The starting design, a 67-residue minibinder, lay with two helices against a loop-rich surface of an amphibian DUF3456 domain-containing protein.

Target sequence: MAQKMSNMKFLFRFGMLLLMSNIRVEGKRDHVLYCGACRALVDELQHELSKVNPKKTVEVGSFRISPDGTQERNKIPLIKSEAYISEVLENICDKMNDYNLHVDPETKEKSYKRFAPRDDENMGSVDFNNFQFDFDASSALKYACETVAEEYEEEIFSLITQDTDSLVDKLCIEKSGFCKITSHSEL

Starting design: SRSERILQKIKKVLERHMRHVRRLEAEGSPAARRRIGELLDYMKKLIEAVRPYLTPDQVAQLERVIS

A model of the two together, with the target as the first chain:
């Protein structure tokens, strides 16, 4: 009977090499996950900002000296203050618990969508049949949301203070590239 | 287990909305009554959607939250 046991040691060595190779390969971010996280983050951020009275202001805490030596403090809208936006971003990703994977019934494309209404919303028409309720997907979305919020906090602040018309397009497509633009690249 | 993780997440969603229902009951307006009906219908539909992922005992736990 011929010996075939050397193949097991060979397969074990290949398994160890594959594990080491996987450790060294920095993951490209999952576009469905990070596009979904970016879109959900922006949607939840804009909803939180919409609750604030637009006339509410705060003093900017920065210290400035004018050419004449005087100290200046400015008032700005609360929703444009760095401190307020940072506070909102700190807690915003908890809202990802209301999202899960949705599969478009025609294209079979996966995306993250809200399945639970916000407290001030009516969502009586949600089609639950197209949701995949997956705890690992929901946890991954929250983690991705936190990563996007931390990496892009300064860009988010800049876009809000510029009164950007489409925060989703500017942040999630143009600045980050998390969401892809469908294009005719083949010829 | 996977089913227990799904149960706990959905239970938290239902409990949050039931607290909202109780606030609306205290308000008592016609708009509040319409909103209560919409939330209860939503929660019943959500329970039906997650039923295939859960045991009958786990589904009963969710049903008790909205009863």
């Amino acid at each position: 009977m011929a010996q075939k046991m050397s193949n097991m040691k060979f397969l074990f060595r290949f398994g160890m090499l594959l594990l080491m190779s996987n450790i060294r390969v920095e993951g490209k971010r999952d576009h469905v996950l990070y596009c979904g996280a970016c879109r959900a983050l922006v949607d939840e951020l804009q909803h939180e900002l919409s609750k604030v009275n637009p006339k509410k202001t705060v003093e900017v805490g920065s210290f400035r000296i004018s050419p004449d030596g005087t100290q200046e403090r400015n008032k700005i809208p609360l929703i444009k203050s760095e401190a307020y936006i940072s506070e909102v971003l700190e807690n915003i990703c908890d809202k990802m618990n209301d999202y899960n994977l949705h599969v478009d019934p025609e294209t079979k494309e996966k995306s993250y969508k809200r399945f639970a209404p916000r407290d001030d919303e009516n969502m009586g028409s949600v089609d639950f049949n197209n949701f995949q309720f997956d705890f690992d997907a929901s946890s991954a979305l929250k983690y991705a949301c936190e990563t996007v919020a931390e990496e892009y906090e300064e860009e988010i602040f800049s876009l809000i203070t510029q009164d950007t018309d489409s925060l989703v397009d500017k942040l999630c497509i143009e600045k980050s590239g998390f969401c892809k633009i469908t294009s005719h690249s083949e010829l | 287990s996977r089913s227990e993780r799904i149960l706990q997440k959905i239970k938290k969603v239902l409990e949050r909305h039931m607290r909202h229902v109780r606030r609306l009951e205290a308000e008592g307006s016609p708009a509040a009554r319409r909103r209560i009906g919409e939330l209860l219908d939503y929660m019943k539909k959500l329970i039906e959607a997650v039923r295939p992922y859960l045991t009958p005992d786990q589904v009963a736990q969710l049903e008790r939250v909205i009863s």

On binder helix 1, I10 and V13 rested against target F115, and R16 formed salt bridges with target D98 and D119. On helix 2, Y42, L46 and their neighbours covered target F115, F128 and F133. All structures and outcomes here were computed, not measured in an assay. Every mutation was in the binder, and residues numbered 96 or higher belong to the target.

The first mutant combined R2M and A49V. R2 had no stable partner, while A49 lay against target F128. With both present, the binder's hold was predicted to loosen, and the starting design was retained. The mutant could not be placed reliably on the target, so crowding of F128 by the branched valine was only a possibility.

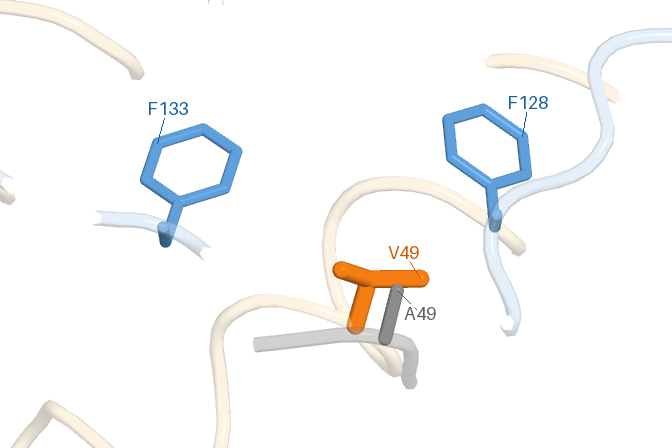
A49V beside target F128 and F133, with the old side chain gray, the new one orange and target residues blue. Dashes in these pictures mark polar contacts in a single prediction; only those that persist from model to model count as bonds in the text.

V13Y replaced the helix 1 valine that touched target F115 and A116. The computed verdict was worse binding. Again no dependable model of the complex emerged, but tyrosine may have been too large for the space.

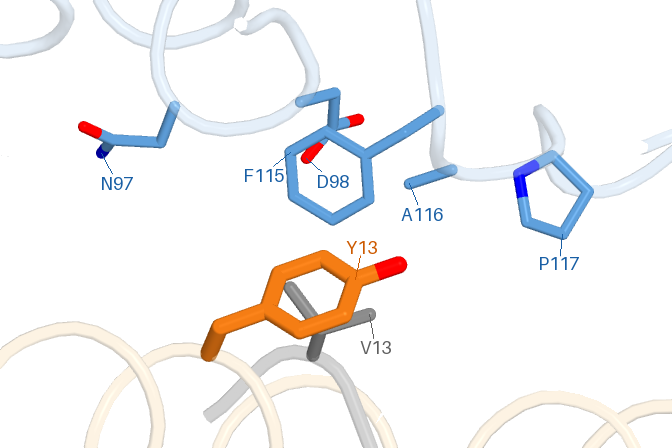
V13Y with target N97, D98, F115, A116 and P117.

L39I and K45R came together on helix 2, where L39 had no consistent contact and K45 leaned on target F128. The modelled interface was far better, and this became the best design so far. I39 reached target M123, as did binder H17, which left P117. R45 kept the F128 contact and hydrogen-bonded to the backbone of M123 and V126. Arginine's broad guanidinium group can span backbone carbonyls, which may have secured the loop, although either mutation could have supplied the gain.

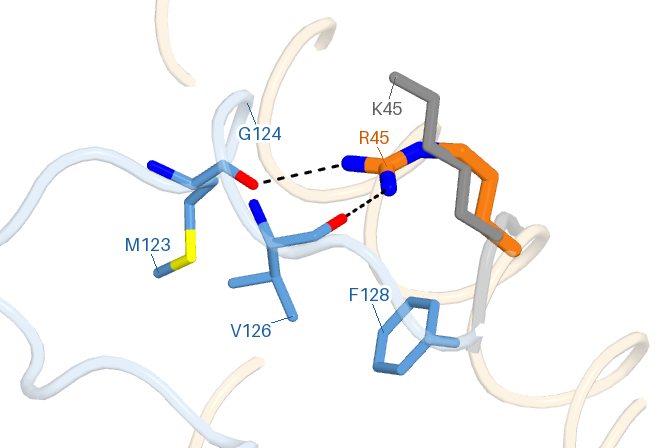
K45R with target M123, G124, V126 and F128.

Y53R changed the helix 2 tyrosine resting on target F133. It counted as a roughly neutral mutation for predicted binding and was not kept. R53 still lay against F133 and added hydrogen bonds to the backbone of F131 and Q132, perhaps offsetting the loss of the ring.

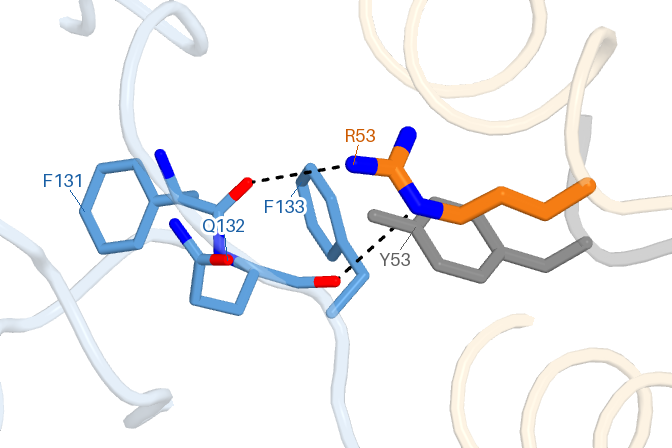
Y53R with target F131, Q132 and F133.

I39L and R45S altered the isoleucine touching target M123 and the arginine bonded to the same loop. Built from the best design so far, this mutant was predicted to be a far weaker binder. L39 lost M123, and S45 touched F128 without the backbone bonds. The pair of positions appeared important, though their shares remained unresolved.

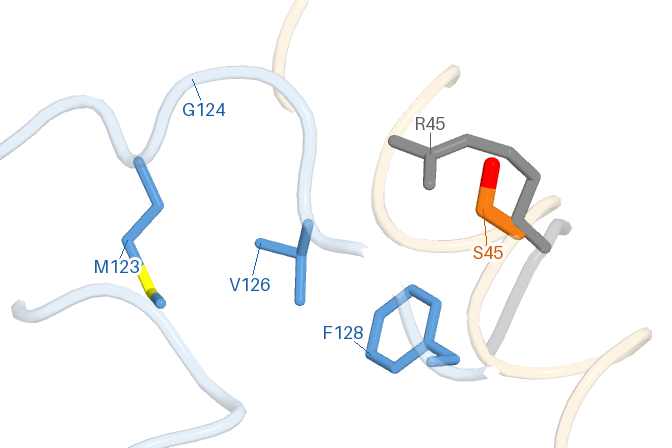
R45S with target M123, G124, V126 and F128.

R5L was paired with L40Y. R5 on helix 1 touched target F135 and formed a salt bridge with D136, while L40 on helix 2 had no regular partner. Computed affinity seemed higher, and both mutations were carried forward. Neither new residue contacted the target consistently. Binder R35 gained a contact with M123, but the contacts offered no clear explanation.

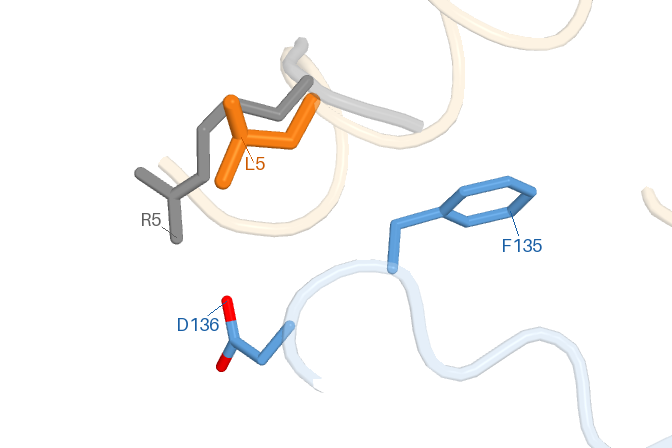
R5L beside target F135 and D136.

R35L and R45E replaced two helix 2 arginines bonded to the target backbone, R35 at D119 and E121, and R45 at M123 and V126. With these mutations, the modelled grip loosened greatly. L35 only grazed M123, and E45 kept just the F128 contact. Neither leucine nor charged glutamate can donate a side-chain hydrogen bond to a carbonyl, which probably explained the loss.

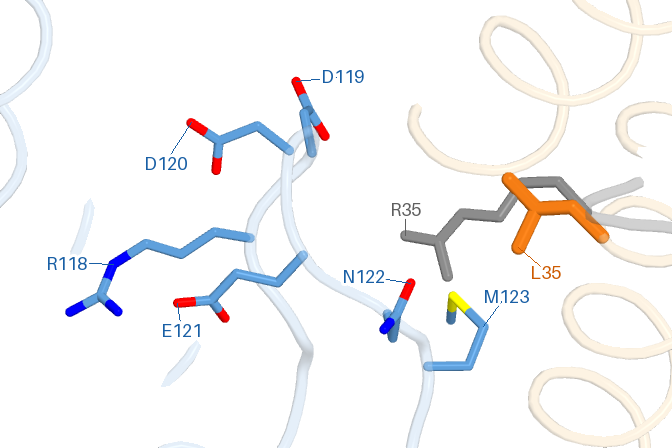
R35L beside the target loop from R118 to M123.

H17N and I39V shrank two residues, one on each helix, that met target M123. The verdict on predicted binding was little change, and the pair was not adopted. V39 still reached M123, whereas N17 only brushed it and D119. This patch apparently tolerated smaller side chains.

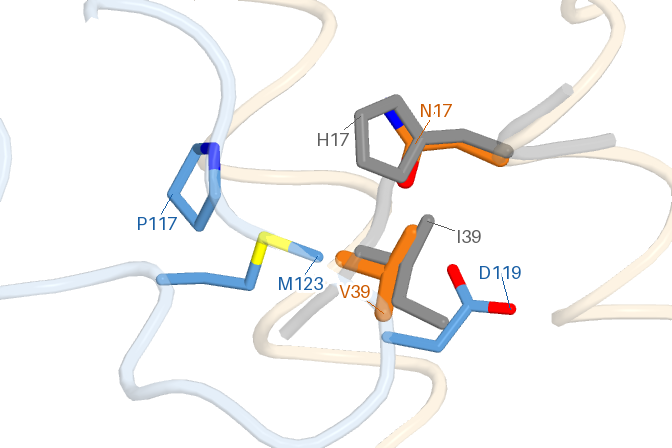
H17N and I39V with target P117, D119 and M123.

K12A accompanied R45E in another mutant. K12 on helix 1 scarcely reached target N97, while R45 held the backbone of M123 and V126. The computed interface was worse than that of the best design so far. A12 stayed marginal, and E45 again lacked the backbone bonds, making it the likelier cause. The larger drop when R45E came with R35L hinted that R35 also contributed.

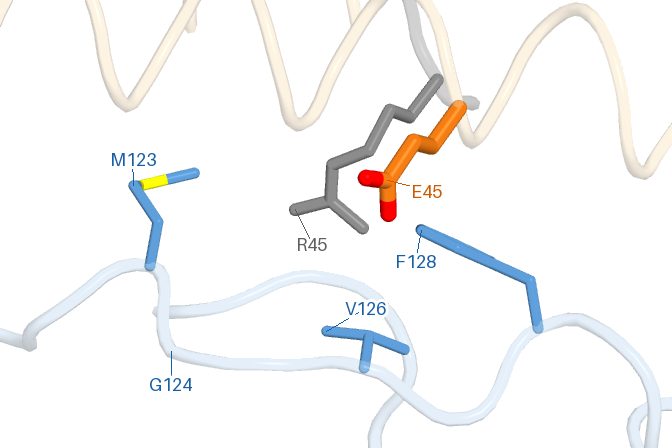
R45E with target M123, G124, V126 and F128.

K9L and V13F both fell on helix 1. K9 contacted target N97, F135 and S138, and V13 sat against F115 and A116. The pair amounted to a large downgrade in predicted binding. L9 retained only packing against N97. F13 kept the valine's partners, but nearby binder R16 lost its bonds to P117 and D119. As with V13Y, a ring may have been too bulky here, although K9L could have shared the blame.

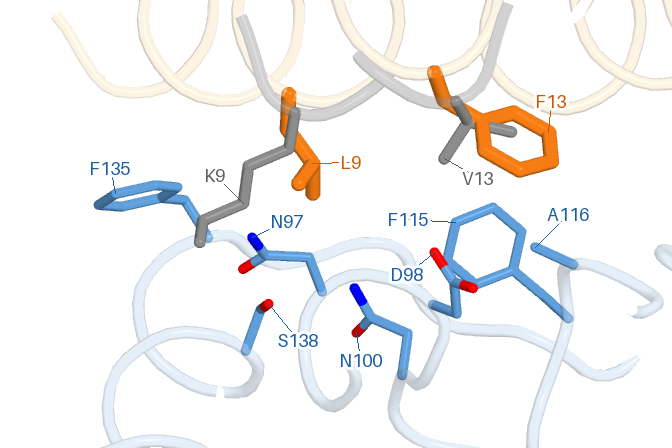
K9L and V13F with target N97, F115, A116, F135 and S138.

I6Y and R45L changed a helix 1 residue that skimmed target F133 and F135, along with the arginine bonded to M123 and V126. The resulting mutant was modelled as a weaker binder than the best design so far. Y6 packed against both phenylalanines and bonded to the F133 backbone, while L45 kept only F128. Any benefit from tyrosine was probably outweighed by losing the arginine's hydrogen bonds.

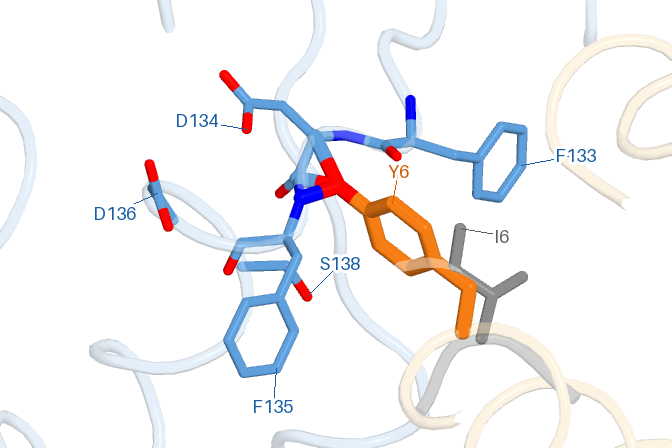
I6Y with target F133, D134, F135, D136 and S138.

E15G and H20R were made on helix 1, where E15 had no lasting target contact and H20 rested on target D119. Predicted affinity appeared far lower. G15 remained out of contact and R20 gained a bond to the D119 backbone, but binder K9 lost its backbone bond to N97 and R35 left M123. Glycine may have destabilised the helix, though its effect could not be separated from that of R20.

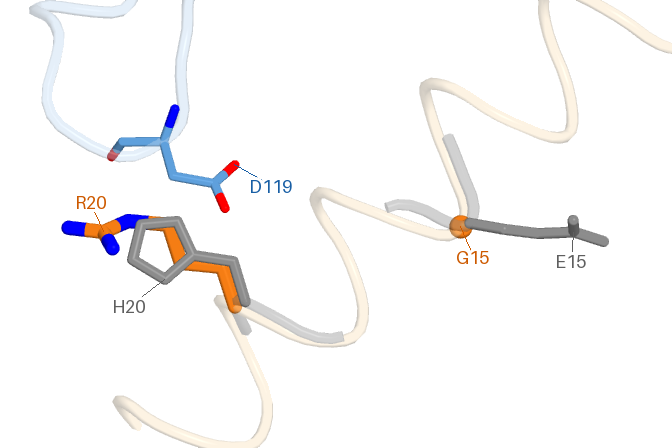
H20R and E15G with target D119.

Y42L removed a helix 2 ring that bonded to the backbone of target F115 and nestled among P117, M123 and F128. With leucine there, the hold was expected to slacken sharply. L42 made no stable contact, the binder shifted, and binder K9 and V13 lost contacts too. This single mutation suggested that tyrosine's reach and hydroxyl helped position both helices.

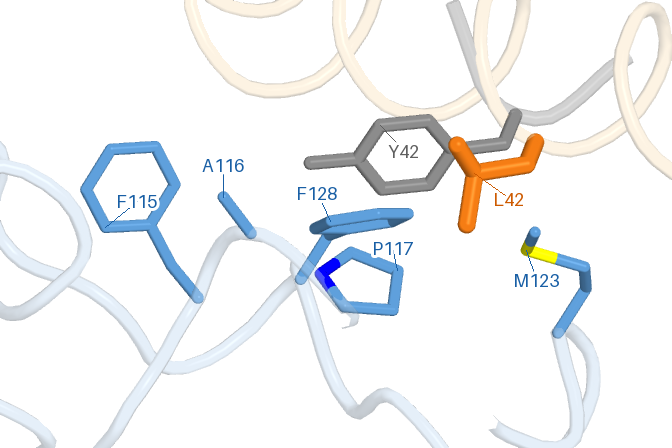
Y42L with target F115, A116, P117, M123 and F128.

R16K changed the arginine that bridged target D98 and D119 and bonded to the P117 backbone, near the like-charged R114. Computed binding held about steady, and R16 was retained. K16 kept only the D98 salt bridge and stayed near R114, suggesting that a positive charge beside D98 met the main need.

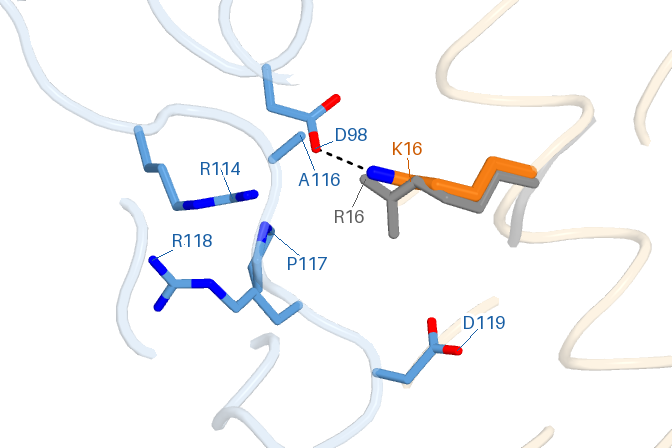
R16K with target D98, R114, P117 and D119.

R35A was combined with E38R on helix 2. R35 bonded to the backbone of target D119 and E121, while E38 lightly touched M123. The predicted interface came out worse. A35 lost contact and R38 remained peripheral, so an arginine one turn along apparently could not replace the bonds from position 35.

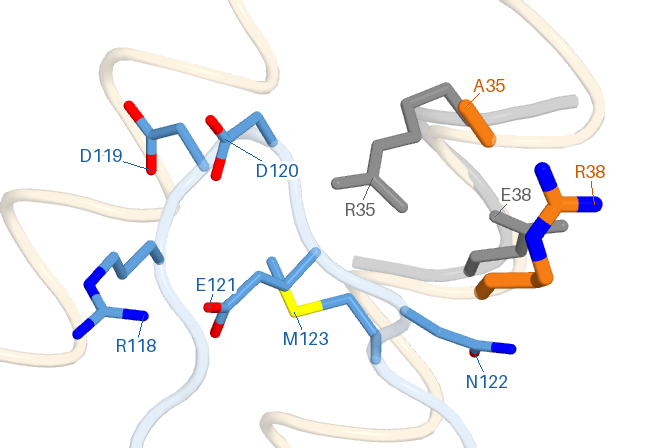
R35A and E38R beside the target loop from R118 to M123.

R16H and H20R swapped the arginine bridging target D98 and D119 with the histidine resting on D119. This was a major downgrade in modelled binding. Both new residues hydrogen-bonded to D119, and R20 formed a salt bridge with it, while binder R23 lost its own. Neither reached D98, a plausible cause, although H20R had also appeared in an earlier poor mutant.

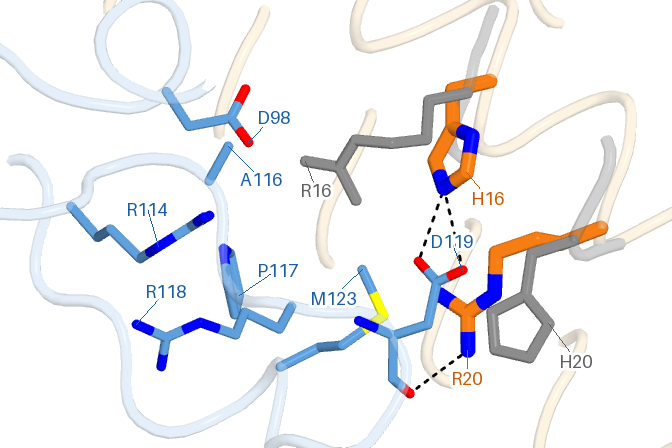
R16H and H20R with target D98, R114, P117, D119 and M123.

R2K and R16L replaced two helix 1 arginines, the first paired with target D136 and the second with D98 and D119. Relative to the best design so far, the mutant was a much weaker binder in prediction. K2 hardly reached D136, and L16 had no stable partner. Given the tolerance of R16K, lost charge at position 16 was the likelier cause.

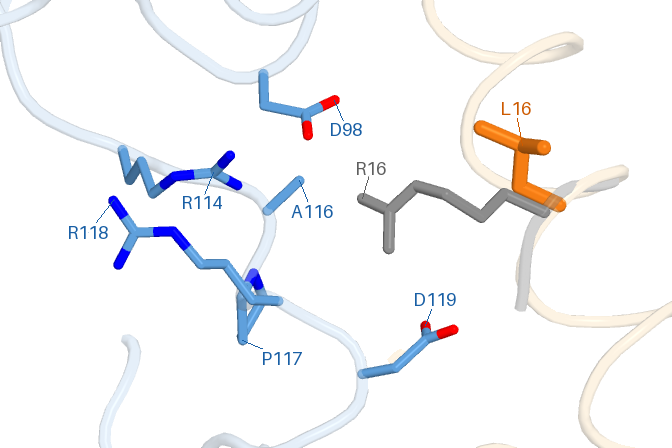
R16L with target D98, R114, P117 and D119.

K9Q replaced the lysine that lay against target N97, F135 and S138 and made a backbone hydrogen bond to N97. Computed affinity appeared higher, and the mutation was kept. Q9 preserved that bond, touched F115, and added hydrogen bonds to N100 and the backbone of N97 and Y99. An amide both donates and accepts hydrogen bonds, which probably suited this polar site better than lysine, a donor only.

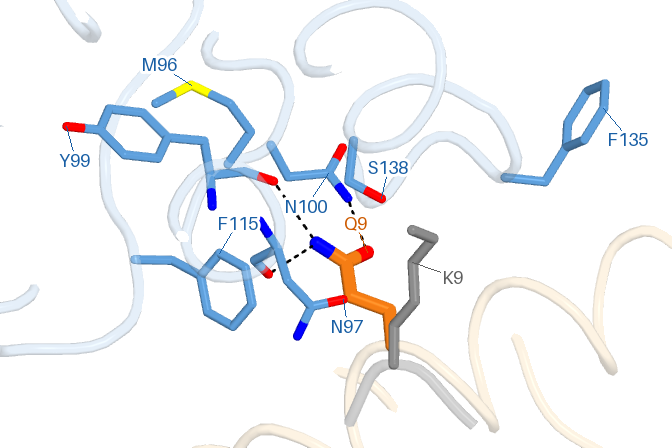
K9Q with target N97, Y99, N100, F115, F135 and S138.

The best design overall carried R5L, K9Q, L39I, L40Y and K45R. Its interface was confidently modelled, and its predicted binding was far better than that of the start.

Final design: SRSELILQQIKKVLERHMRHVRRLEAEGSPAARRRIGEIYDYMKRLIEAVRPYLTPDQVAQLERVIS

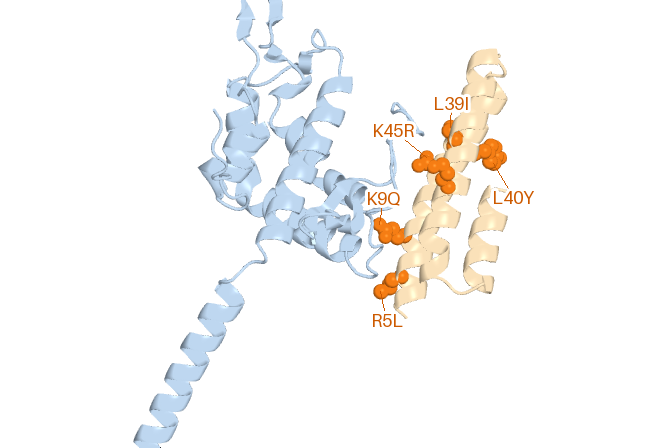
The final complex, with the target pale blue, the binder pale orange and side chains that differ from the start as orange spheres.

For this target, the predictions favoured a hydrophobic centre, with binder I10, V13, Y42, L46, A49 and V50 covering target F115, F128 and F133, and isoleucine or perhaps valine at 39 meeting M123. Around that centre they favoured glutamine at 9 for target N97, Y99 and N100, a positive charge at 16 for D98, and arginines at 35 and 45 for the exposed loop backbone. They disfavoured an aromatic ring at 13 and leucine in place of Y42. On the less direct evidence of paired mutations, they also argued against glycine within helix 1, arginine at 20, loss of the charge at 16, and side chains at 35 or 45 unable to hydrogen-bond to the loop.